User: The target is a Vibrio outer membrane protein with a beta-barrel domain: MTKSALWSVYLATLMPFSAQAAEWEIEVGGFFSRTDTKLNAYDPYLDKIRSIDFESDLDLKEVALLPYLDLEYYFNDKHSVYFDWRSLHREATRTAVTKPFEFTSGGVAYVVQAGSKLITELDIDIARIGYGYQFYTNEKWSLDVLAGLHVMWLSLGFDGKFGVKVGDEVEIPTLLIDEKVINEVTAPLPDLGIRVEYALSEEWLLRSHAQLFYLSIEDIEGYLAEVDIGAKYFITDQFSATGSFNYYEVGVDYDSSRSDIDVTFRFYGPMLTLAYKF

The starting design is a 91-residue minibinder: GEEERRKELEKIYEEYSEKLRKKFEEVKDKSAEAMMELLKEALPDLLFFMAQGSPELFAKLMLQLWGFTFEYLKRNDDKFFFYLFFGHEPN

Here is the predicted structure of the unmutated complex.
Amino acid sequence: MTKSALWSVYLATLMPFSAQAAEWEIEVGGFFSRTDTKLNAYDPYLDKIRSIDFESDLDLKEVALLPYLDLEYYFNDKHSVYFDWRSLHREATRTAVTKPFEFTSGGVAYVVQAGSKLITELDIDIARIGYGYQFYTNEKWSLDVLAGLHVMWLSLGFDGKFGVKVGDEVEIPTLLIDEKVINEVTAPLPDLGIRVEYALSEEWLLRSHAQLFYLSIEDIEGYLAEVDIGAKYFITDQFSATGSFNYYEVGVDYDSSRSDIDVTFRFYGPMLTLAYKF
Amino acid sequence: GEEERRKELEKIYEEYSEKLRKKFEEVKDKSAEAMMELLKEALPDLLFFMAQGSPELFAKLMLQLWGFTFEYLKRNDDKFFFYLFFGHEPN
């Protein structure tokens, strides 16, 4: 088959697609999120690991309005593709840290001292692409299985005057180091899920979805869980509004004989969106 | 007609799938950034099958990428969150 024949196949495929069952739906809105972020970190002054709550201990804003975007493409009633995106960027200044702790960047262990001023930056961007397959439907119900790939961009930064640990000993120099230290990670995460829809009436659709990923290997556990439950009101055949409650959690637990690391990011709250179908 | 189109799309799928598998074998023990480059390369391939109206081949390629991502995480399970906070891999 030549490139010319392949081009002809493309064109023939697109014509019935655009004229019949092919539908795009764009959904935009806001997520009124409460965020909980916790990390176990070593306190070199008490010589033990303790939980640092980024909201209460470091003053990161707990409640925020986050933008939300979703695009859905329906091949037909049974097959769909979805893309969504959400973002949380937070920065806060704690004028006097009450819980000292260590953090490491680039192989250097830094010490945040009690009473010191600390600026914390935590930025999270999450994009997902996924595939949905409707395995059951009747006049009121629609049940889909979902397989998706999340991509997370995470950035954690601290700006302050730090002590520096050299080897096993804490060295506190005569002049504290005034520095901004940033760790950044990009992580792809798979998930599996289910979407359930129930037609209450011609104007109201109850909608929910849940996605899960779990991995446990040796000393590490990692997971992702999302649940969304809501109701969509059809203003017209093409235009709708949805109110929902969304819960999203990602966590990693690393527990070995030498360390106990537990990191959790949790976002939850009401979401309000508008959707347009063409 | 339709049988010829289906066979041609299946051949294109086999080409894309093998290309991405070879790339995965190169990056499966490397950084998350390298794995992300594989996923970015796969995006046009996924979009191709979406544009062709071929949900079965889209789903096969998507599930292959899902499997690569799962295997990557299984091989590199301590890098993601540990590196974010500590700036290095666990000992």
């Amino acid at each position: 088959m030549t490139k010319s024949a392949l081009w002809s196949v493309y064109l023939a495929t697109l014509m019935p697609f655009s004229a019949q069952a092919a539908e795009w739906e764009i959904e935009v809105g806001g997520f009124f999120s409460r965020t909980d972020t916790k990390l176990n970190a070593y306190d070199p002054y008490l010589d033990k690991i303790r939980s640092i709550d980024f909201e209460s201990d470091l003053d990161l804003k707990e409640v925020a309005l986050l933008p939300y975007l979703d695009l859905e493409y329906y091949f037909n009633d049974k097959h769909s593709v979805y893309f969504d995106w959400r973002s949380l960027h937070r920065e806060a200044t704690r004028t006097a840290v009450t819980k000292p702790f260590e953090f490491t960047s680039g192989g250097v262990a830094y010490v945040v001292q009690a009473g010191s001023k600390l600026i914390t930056e935590l930025d999270i961007d999450i994009a997902r692409i996924g595939y949905g397959y409707q395995f059951y439907t009747n006049e009121k119900w629609s049940l889909d299985v979902l397989a998706g790939l999340h991509v997370m961009w995470l950035s954690l930064g601290f700006d302050g005057k730090f002590g520096v640990k050299v080897g096993d000993e804490v060295e506190i120099p005569t002049l504290l180091i005034d520095e901004k230290v940033i760790n950044e990670v990009t992580a792809p995460l798979p998930d599996l899920g289910i979407r359930v829809e129930y037609a209450l009436s011609e104007e109201w659709l109850l909608r929910s979805h849940a996605q899960l990923f779990y991995l446990s290997i040796e000393d590490i556990e990692g997971y992702l869980a999302e649940v969304d439950i809501g109701a969509k009101y059809f203003i017209t055949d093409q235009f709708s509004a949805t109110g929902s409650f969304n819960y999203y959690e990602v966590g990693v637990d690393y527990d070995s004989s030498r360390s106990d690391i537990d990191v959790t990011f949790r976002f939850y709250g009401p979401m309000l969106t508008l959707a347009y179908k063409f | 007609g339709e049988e010829e189109r289906r066979k041609e799309l299946e051949k294109i799928y086999e080409e894309y799938s093998e290309k991405l598998r070879k790339k995965f074998e190169e990056v499966k023990d490397k950084s998350a950034e390298a794995m992300m480059e594989l996923l970015k390369e796969a995006l046009p391939d996924l979009l191709f099958f979406m544009a062709q109206g071929s949900p079965e081949l889209f789903a096969k390629l998507m599930l292959q990428l899902w499997g690569f991502t799962f295997e990557y995480l299984k091989r590199n399970d301590d890098k993601f969150f540990f590196y974010l906070f500590f700036g290095h891999e666990p000992n």

Where do they meet?

Expert: Mostly on the barrel's strands, where the binder's second and third helices cover a largely hydrophobic surface. All structures and binding changes here are computational predictions, not measurements.

User: What do the binder edits Met36Ser and Pro55Met do? Met36, in helix 2, touches target Val151, Thr186 and Pro188; Pro55, in helix 3, touches target Phe75 and His79.

Expert: Computed binding goes down from the start, and the variant has no reliable placement. Serine may leave a hydrophobic patch uncovered, though either edit could be responsible.

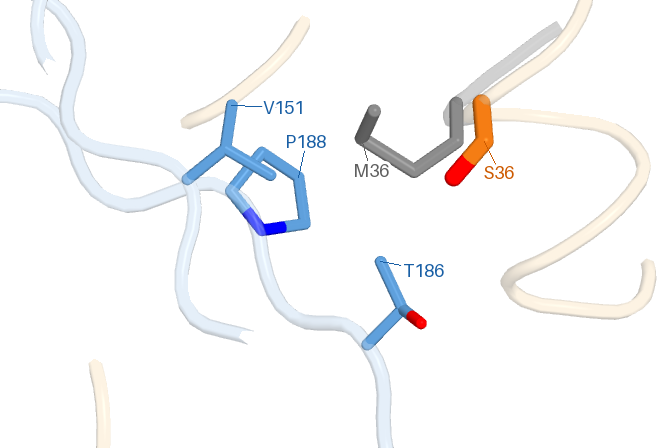
Met36Ser overlaid on the earlier pose, with the old side chain gray, the new one orange, and target Val151, Thr186 and Pro188 blue. The close-ups each come from a single predicted structure, whose polar contacts are dashed; the description keeps to bonds found in a majority of the models.

User: And Arg5Ile with Phe48Trp? Arg5, in helix 1, has no lasting target contact, while Phe48, in helix 2, rests against target Tyr10.

Expert: This variant ranks worse than the start, and its position is uncertain. Tryptophan's larger ring may fit poorly there.

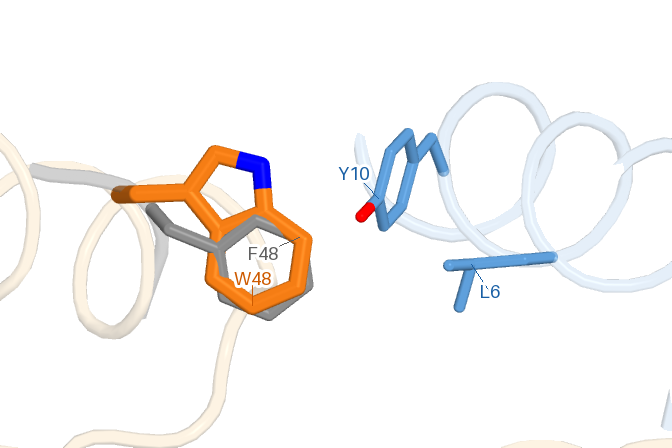
Phe48Trp overlaid on the earlier pose, near target Leu6 and Tyr10.

User: Suppose Phe48Trp comes with Glu8Phe, replacing a helix 1 residue that touches target Met1?

Expert: That is also expected to hurt, again without a dependable structure. The shared tryptophan is the natural suspect, but neither pair isolates it.

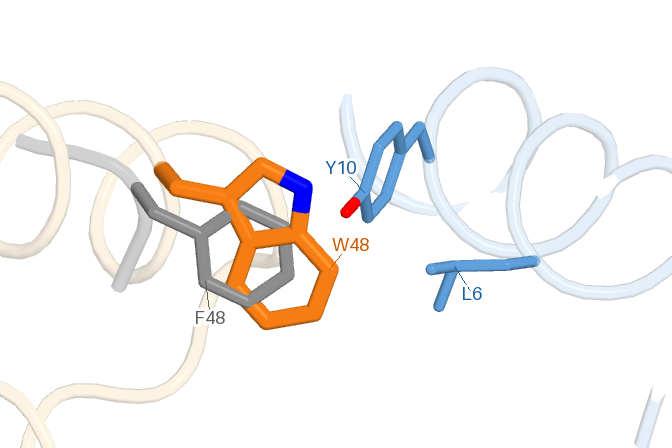
Phe48Trp from this variant, superimposed on the earlier pose beside target Leu6 and Tyr10.

User: What about Leu73Val and Phe81Ile in helix 3? Leu73 meets target Leu189, Pro190 and Phe213; Phe81 meets target Leu154, Val250 and Val252.

Expert: The pair ranks worse than the start, with no trustworthy contacts to read. Both side chains stay hydrophobic but shrink, which may loosen the fit in this sequence.

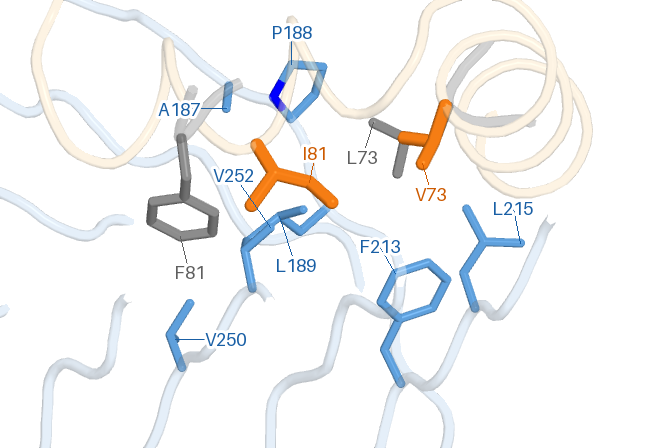
Leu73Val and Phe81Ile overlaid on the earlier pose, near target Leu189, Phe213, Val250 and Val252.

User: How about Pro55Leu with Thr69Ile? Pro55 adjoins target Phe75 and His79, and Thr69, midway along helix 3, touches target Leu149 and Pro188 through Pro190.

Expert: Computed binding drops, and the arrangement is unclear. Extra hydrophobic bulk may not fit at one or both positions.

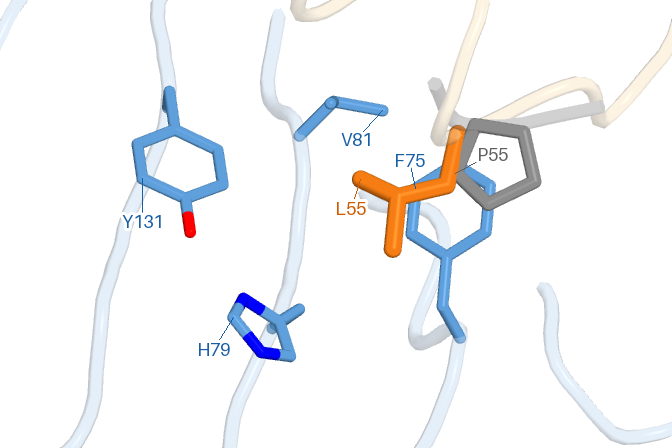
Pro55Leu with target Phe75, His79, Val81 and Tyr131.

User: And Trp66Phe with His88Arg? Trp66, in helix 3, lies against target Ala147 and Pro190 through Leu192, hydrogen bonding to the target backbone at Gly148 and Asp191. His88, in the tail, touches target Thr104.

Expert: The variant ranks worse and cannot be placed reliably. Phenylalanine lacks tryptophan's ring NH, so lost hydrogen bonding is a plausible cause, although the arginine may contribute.

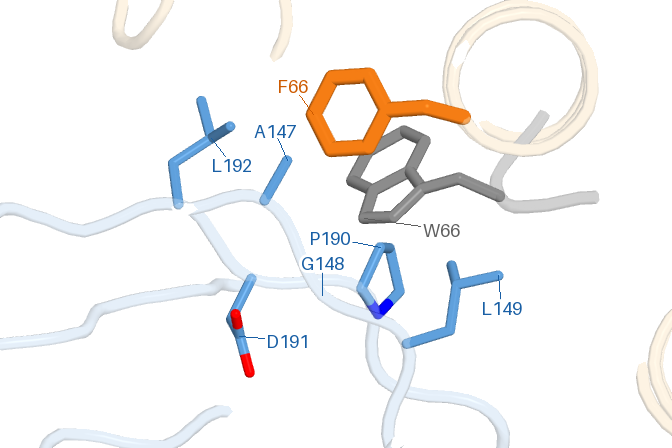
Trp66Phe among target Ala147, Gly148, Pro190, Asp191 and Leu192.

User: What about Thr69Met with Phe86Thr? Thr69 sits by target Leu149 and Pro190, and Phe86, ending helix 3, contacts target Thr104 and Ile261.

Expert: These edits are expected to hurt, and the contacts are unresolved. Methionine might crowd its site, or threonine might cover too little of the surface the ring occupied.

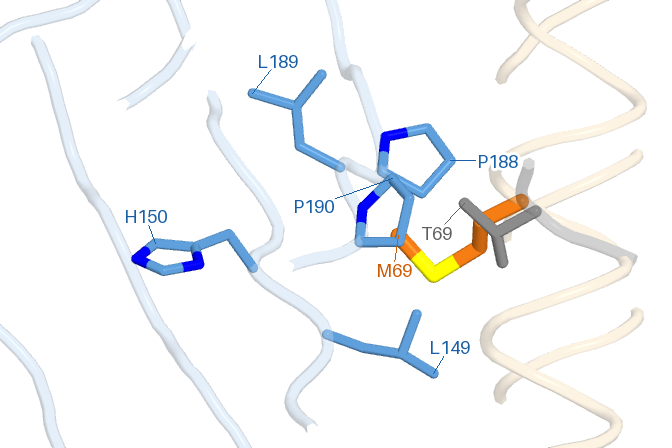
Thr69Met overlaid on the earlier pose, near target Leu149, Pro188, Leu189 and Pro190.

User: What does Asp77Ala do alone? Asp77, in helix 3, touches target Ile220.

Expert: Computed binding goes up sharply, making this the best design so far and the base for further edits. Ala77 still touches target Ile220, probably without the cost of stripping water from a charge beside a hydrocarbon. Elsewhere, binder Phe70 gains target Pro190 and binder Phe85 gains target Ile261, while binder Phe81 loses target Leu154 and Val250.

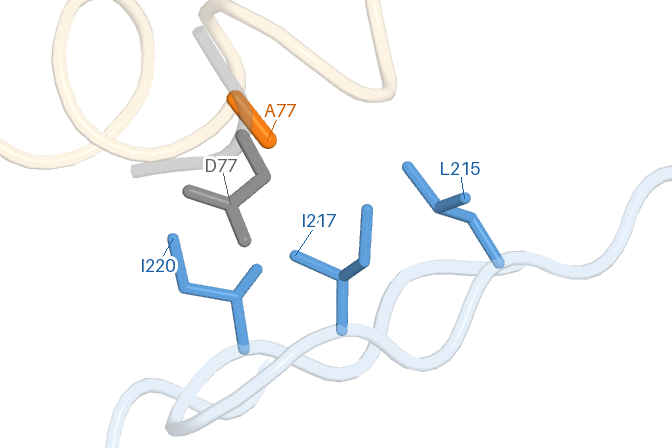
Asp77Ala beside target Leu215, Ile217 and Ile220.

User: And Phe80Ala, one helical turn along? Phe80 now contacts target Val185 and Pro188.

Expert: It ranks about level with the best design so far and is not kept. Ala80 only grazes target Val185 through Ala187, which suggests the phenyl ring contributes little overall.

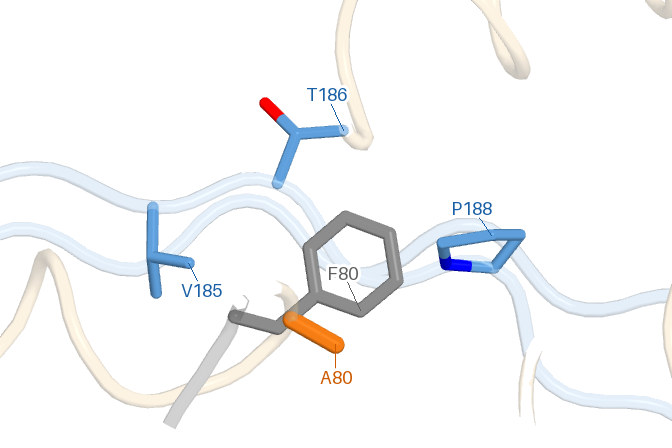
Phe80Ala with target Val185, Thr186 and Pro188.

User: What about Phe58Leu with Leu73Lys? In helix 3, Phe58 meets target Phe75, Val81 and Tyr131, and Leu73 meets target Leu189, Pro190 and Phe213.

Expert: Computed binding falls steeply, leaving no credible placement. Lysine probably brings a charge into a nonpolar patch, and leucine gives up an aromatic ring; their effects cannot be separated.

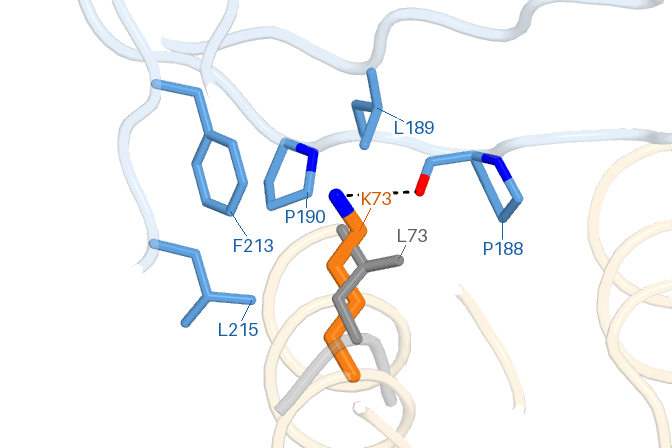
Leu73Lys among target Leu189, Pro190, Phe213 and Leu215.

User: And Ala32Pro with Phe80Tyr? Ala32, in helix 2, just brushes target Thr186, while Phe80 touches target Val185 and Pro188.

Expert: This ranks far better, so both edits join Asp77Ala in the best design so far. Tyr80 lies along target Ala187 through Leu189 and hydrogen bonds to the backbone of target Pro188. Pro32 only skims target Val185, Thr186 and Pro188. The hydroxyl may anchor the ring, and proline may steady the beginning of its helix, but neither can take sole credit.

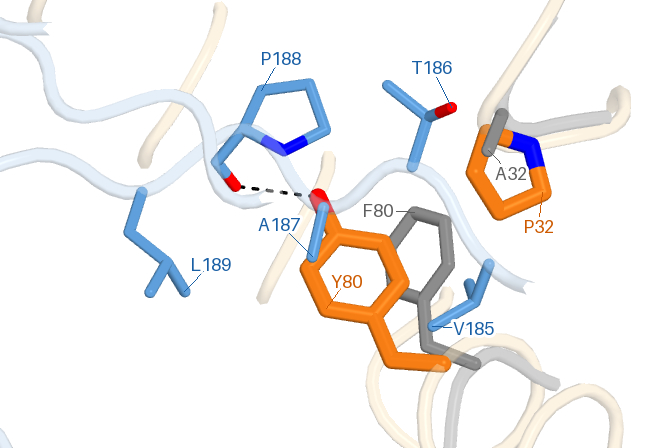
Phe80Tyr and Ala32Pro along target Val185 through Leu189.

User: What does Asp78Lys do? Asp78, in helix 3, now has only slight contact with target Ile220.

Expert: It is expected to hurt. Yet Lys78 forms a salt bridge with target Asp219 and touches target Ile220 and Tyr254, so the contacts do not explain the decline.

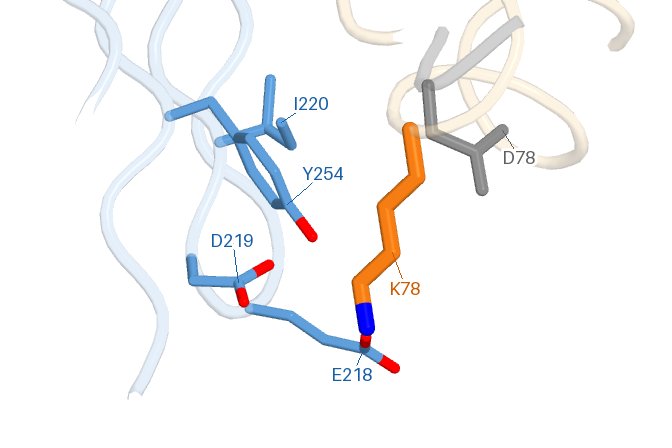
Asp78Lys near target Glu218, Asp219, Ile220 and Tyr254.

User: How about Gly53Leu with Trp66Arg? Gly53, in a loop, grazes target Phe75. Trp66 sits among target Ala147, Leu149, Pro190 and Leu192, with its hydrogen bonds intact.

Expert: The variant ranks far worse, and where it sits is uncertain. Charged arginine may suit the tryptophan's mostly nonpolar site poorly, and leucine may strain a turn that relies on glycine's flexibility.

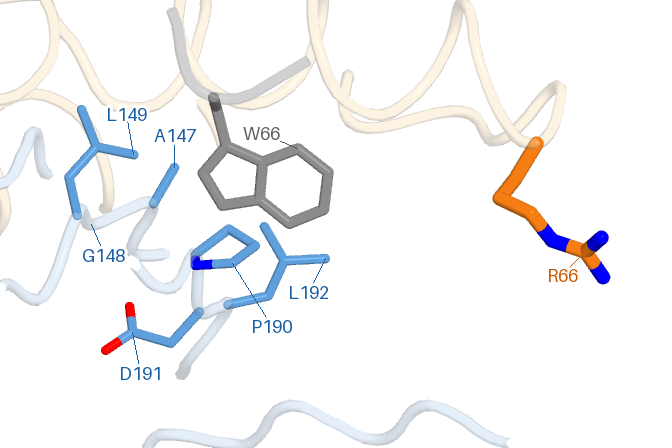
Trp66Arg overlaid on the earlier pose, between target Ala147 through Leu149 and Pro190 through Leu192.

User: What do Leu73Val and Phe81Ile do in the best design so far? Here Leu73 touches target Leu189, Phe213 and Leu215, and Phe81 touches target Tyr254 and Ile261.

Expert: Computed binding goes up, and both edits are carried forward. Val73 keeps target Leu189 and Phe213, while Ile81 meets target Ile220, Val252 and Tyr254. The same pair ranks worse in the starting sequence, so the intervening edits may have reseated helix 3 in a way that suits smaller, branched side chains.

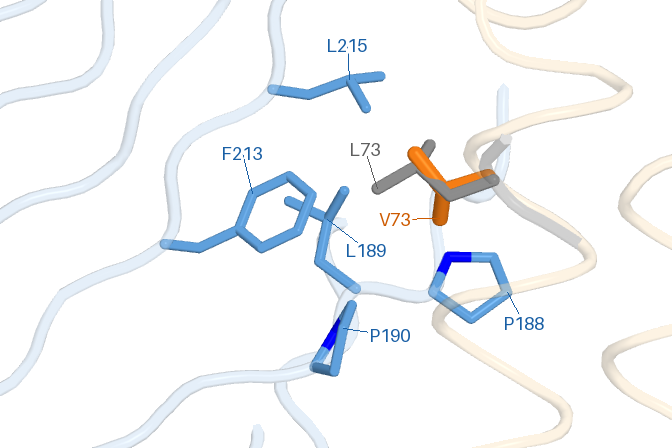
Leu73Val with target Leu189, Pro190, Phe213 and Leu215.

User: And Pro44Val with Leu84Met? Pro44, in helix 2, makes no consistent target contact. Leu84, in helix 3, touches target Leu154 and Val185, and its backbone hydrogen bonds to target Asn183.

Expert: Computed binding hardly moves, so neither is kept. Val44 likewise has no stable partner, and Met84 preserves leucine's contacts while adding target Leu156. The two hydrophobic side chains seem to do similar work at position 84.

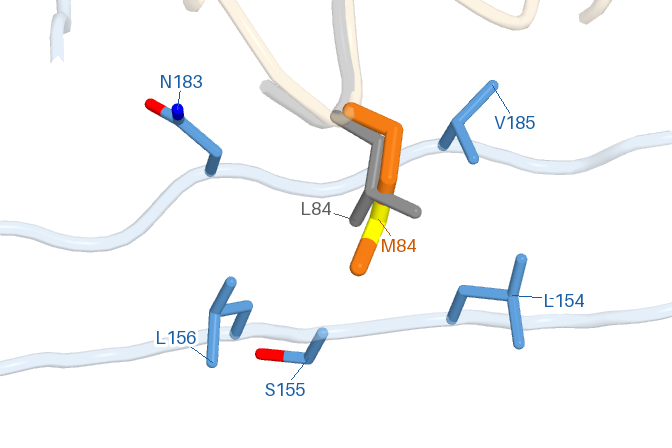
Leu84Met beside target Leu154, Leu156, Asn183 and Val185.

User: What about Pro55His? Pro55 still rests against target Phe75 and His79.

Expert: The ranking is essentially unchanged, and proline stays. His55 touches the same residues, suggesting that this contact does not require proline.

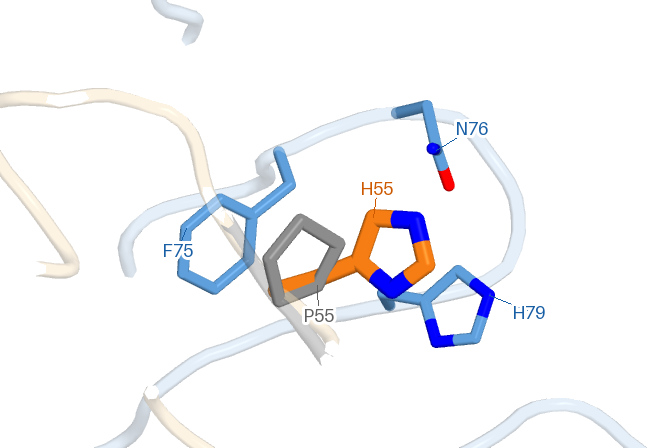
Pro55His near target Phe75, Asn76 and His79.

User: Which design ranks best overall?

Expert: The one carrying Ala32Pro, Leu73Val, Asp77Ala, Phe80Tyr and Phe81Ile, which ranks far better than the start and has a confidently predicted interface: GEEERRKELEKIYEEYSEKLRKKFEEVKDKSPEAMMELLKEALPDLLFFMAQGSPELFAKLMLQLWGFTFEYVKRNADKYIFYLFFGHEPN

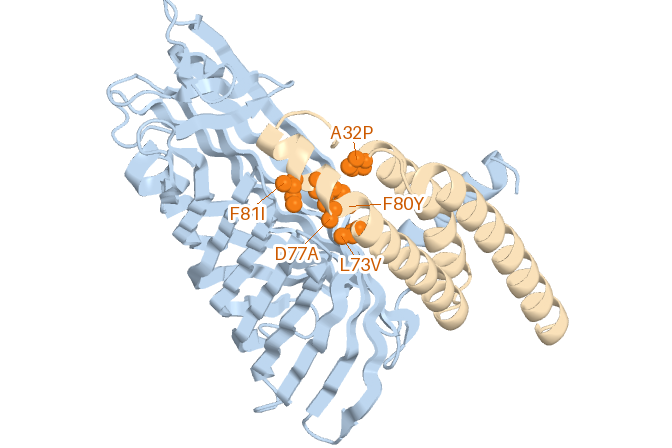
The whole final complex, with the target pale blue, the binder pale orange, and side chains that differ from the start as orange spheres.

User: What does this target want from a binder?

Expert: The predictions favor a long hydrophobic face, mainly on helix 3, with hydrogen bonds to the barrel's backbone. Binder Met50 and Phe58 cover the area around target Phe75, while binder Met36, Met62 and Thr69 line the middle of the site. Binder Trp66 and Tyr80 each combine an aromatic surface with a hydrogen bond donor, and Leu84, Phe85 and Phe86 extend the nonpolar face.

The clearest single preference is alanine over aspartate at binder position 77, facing target Ile220. Pro32 with Tyr80 is favored as a pair, as is Val73 with Ile81 once the other retained edits are present.

The predictions disfavor lysine at binder position 78, despite its salt bridge. On the weaker evidence of paired edits, they also discourage replacing Trp66, putting lysine at 73, shrinking Met36 or Phe58, and enlarging Phe48 or Thr69.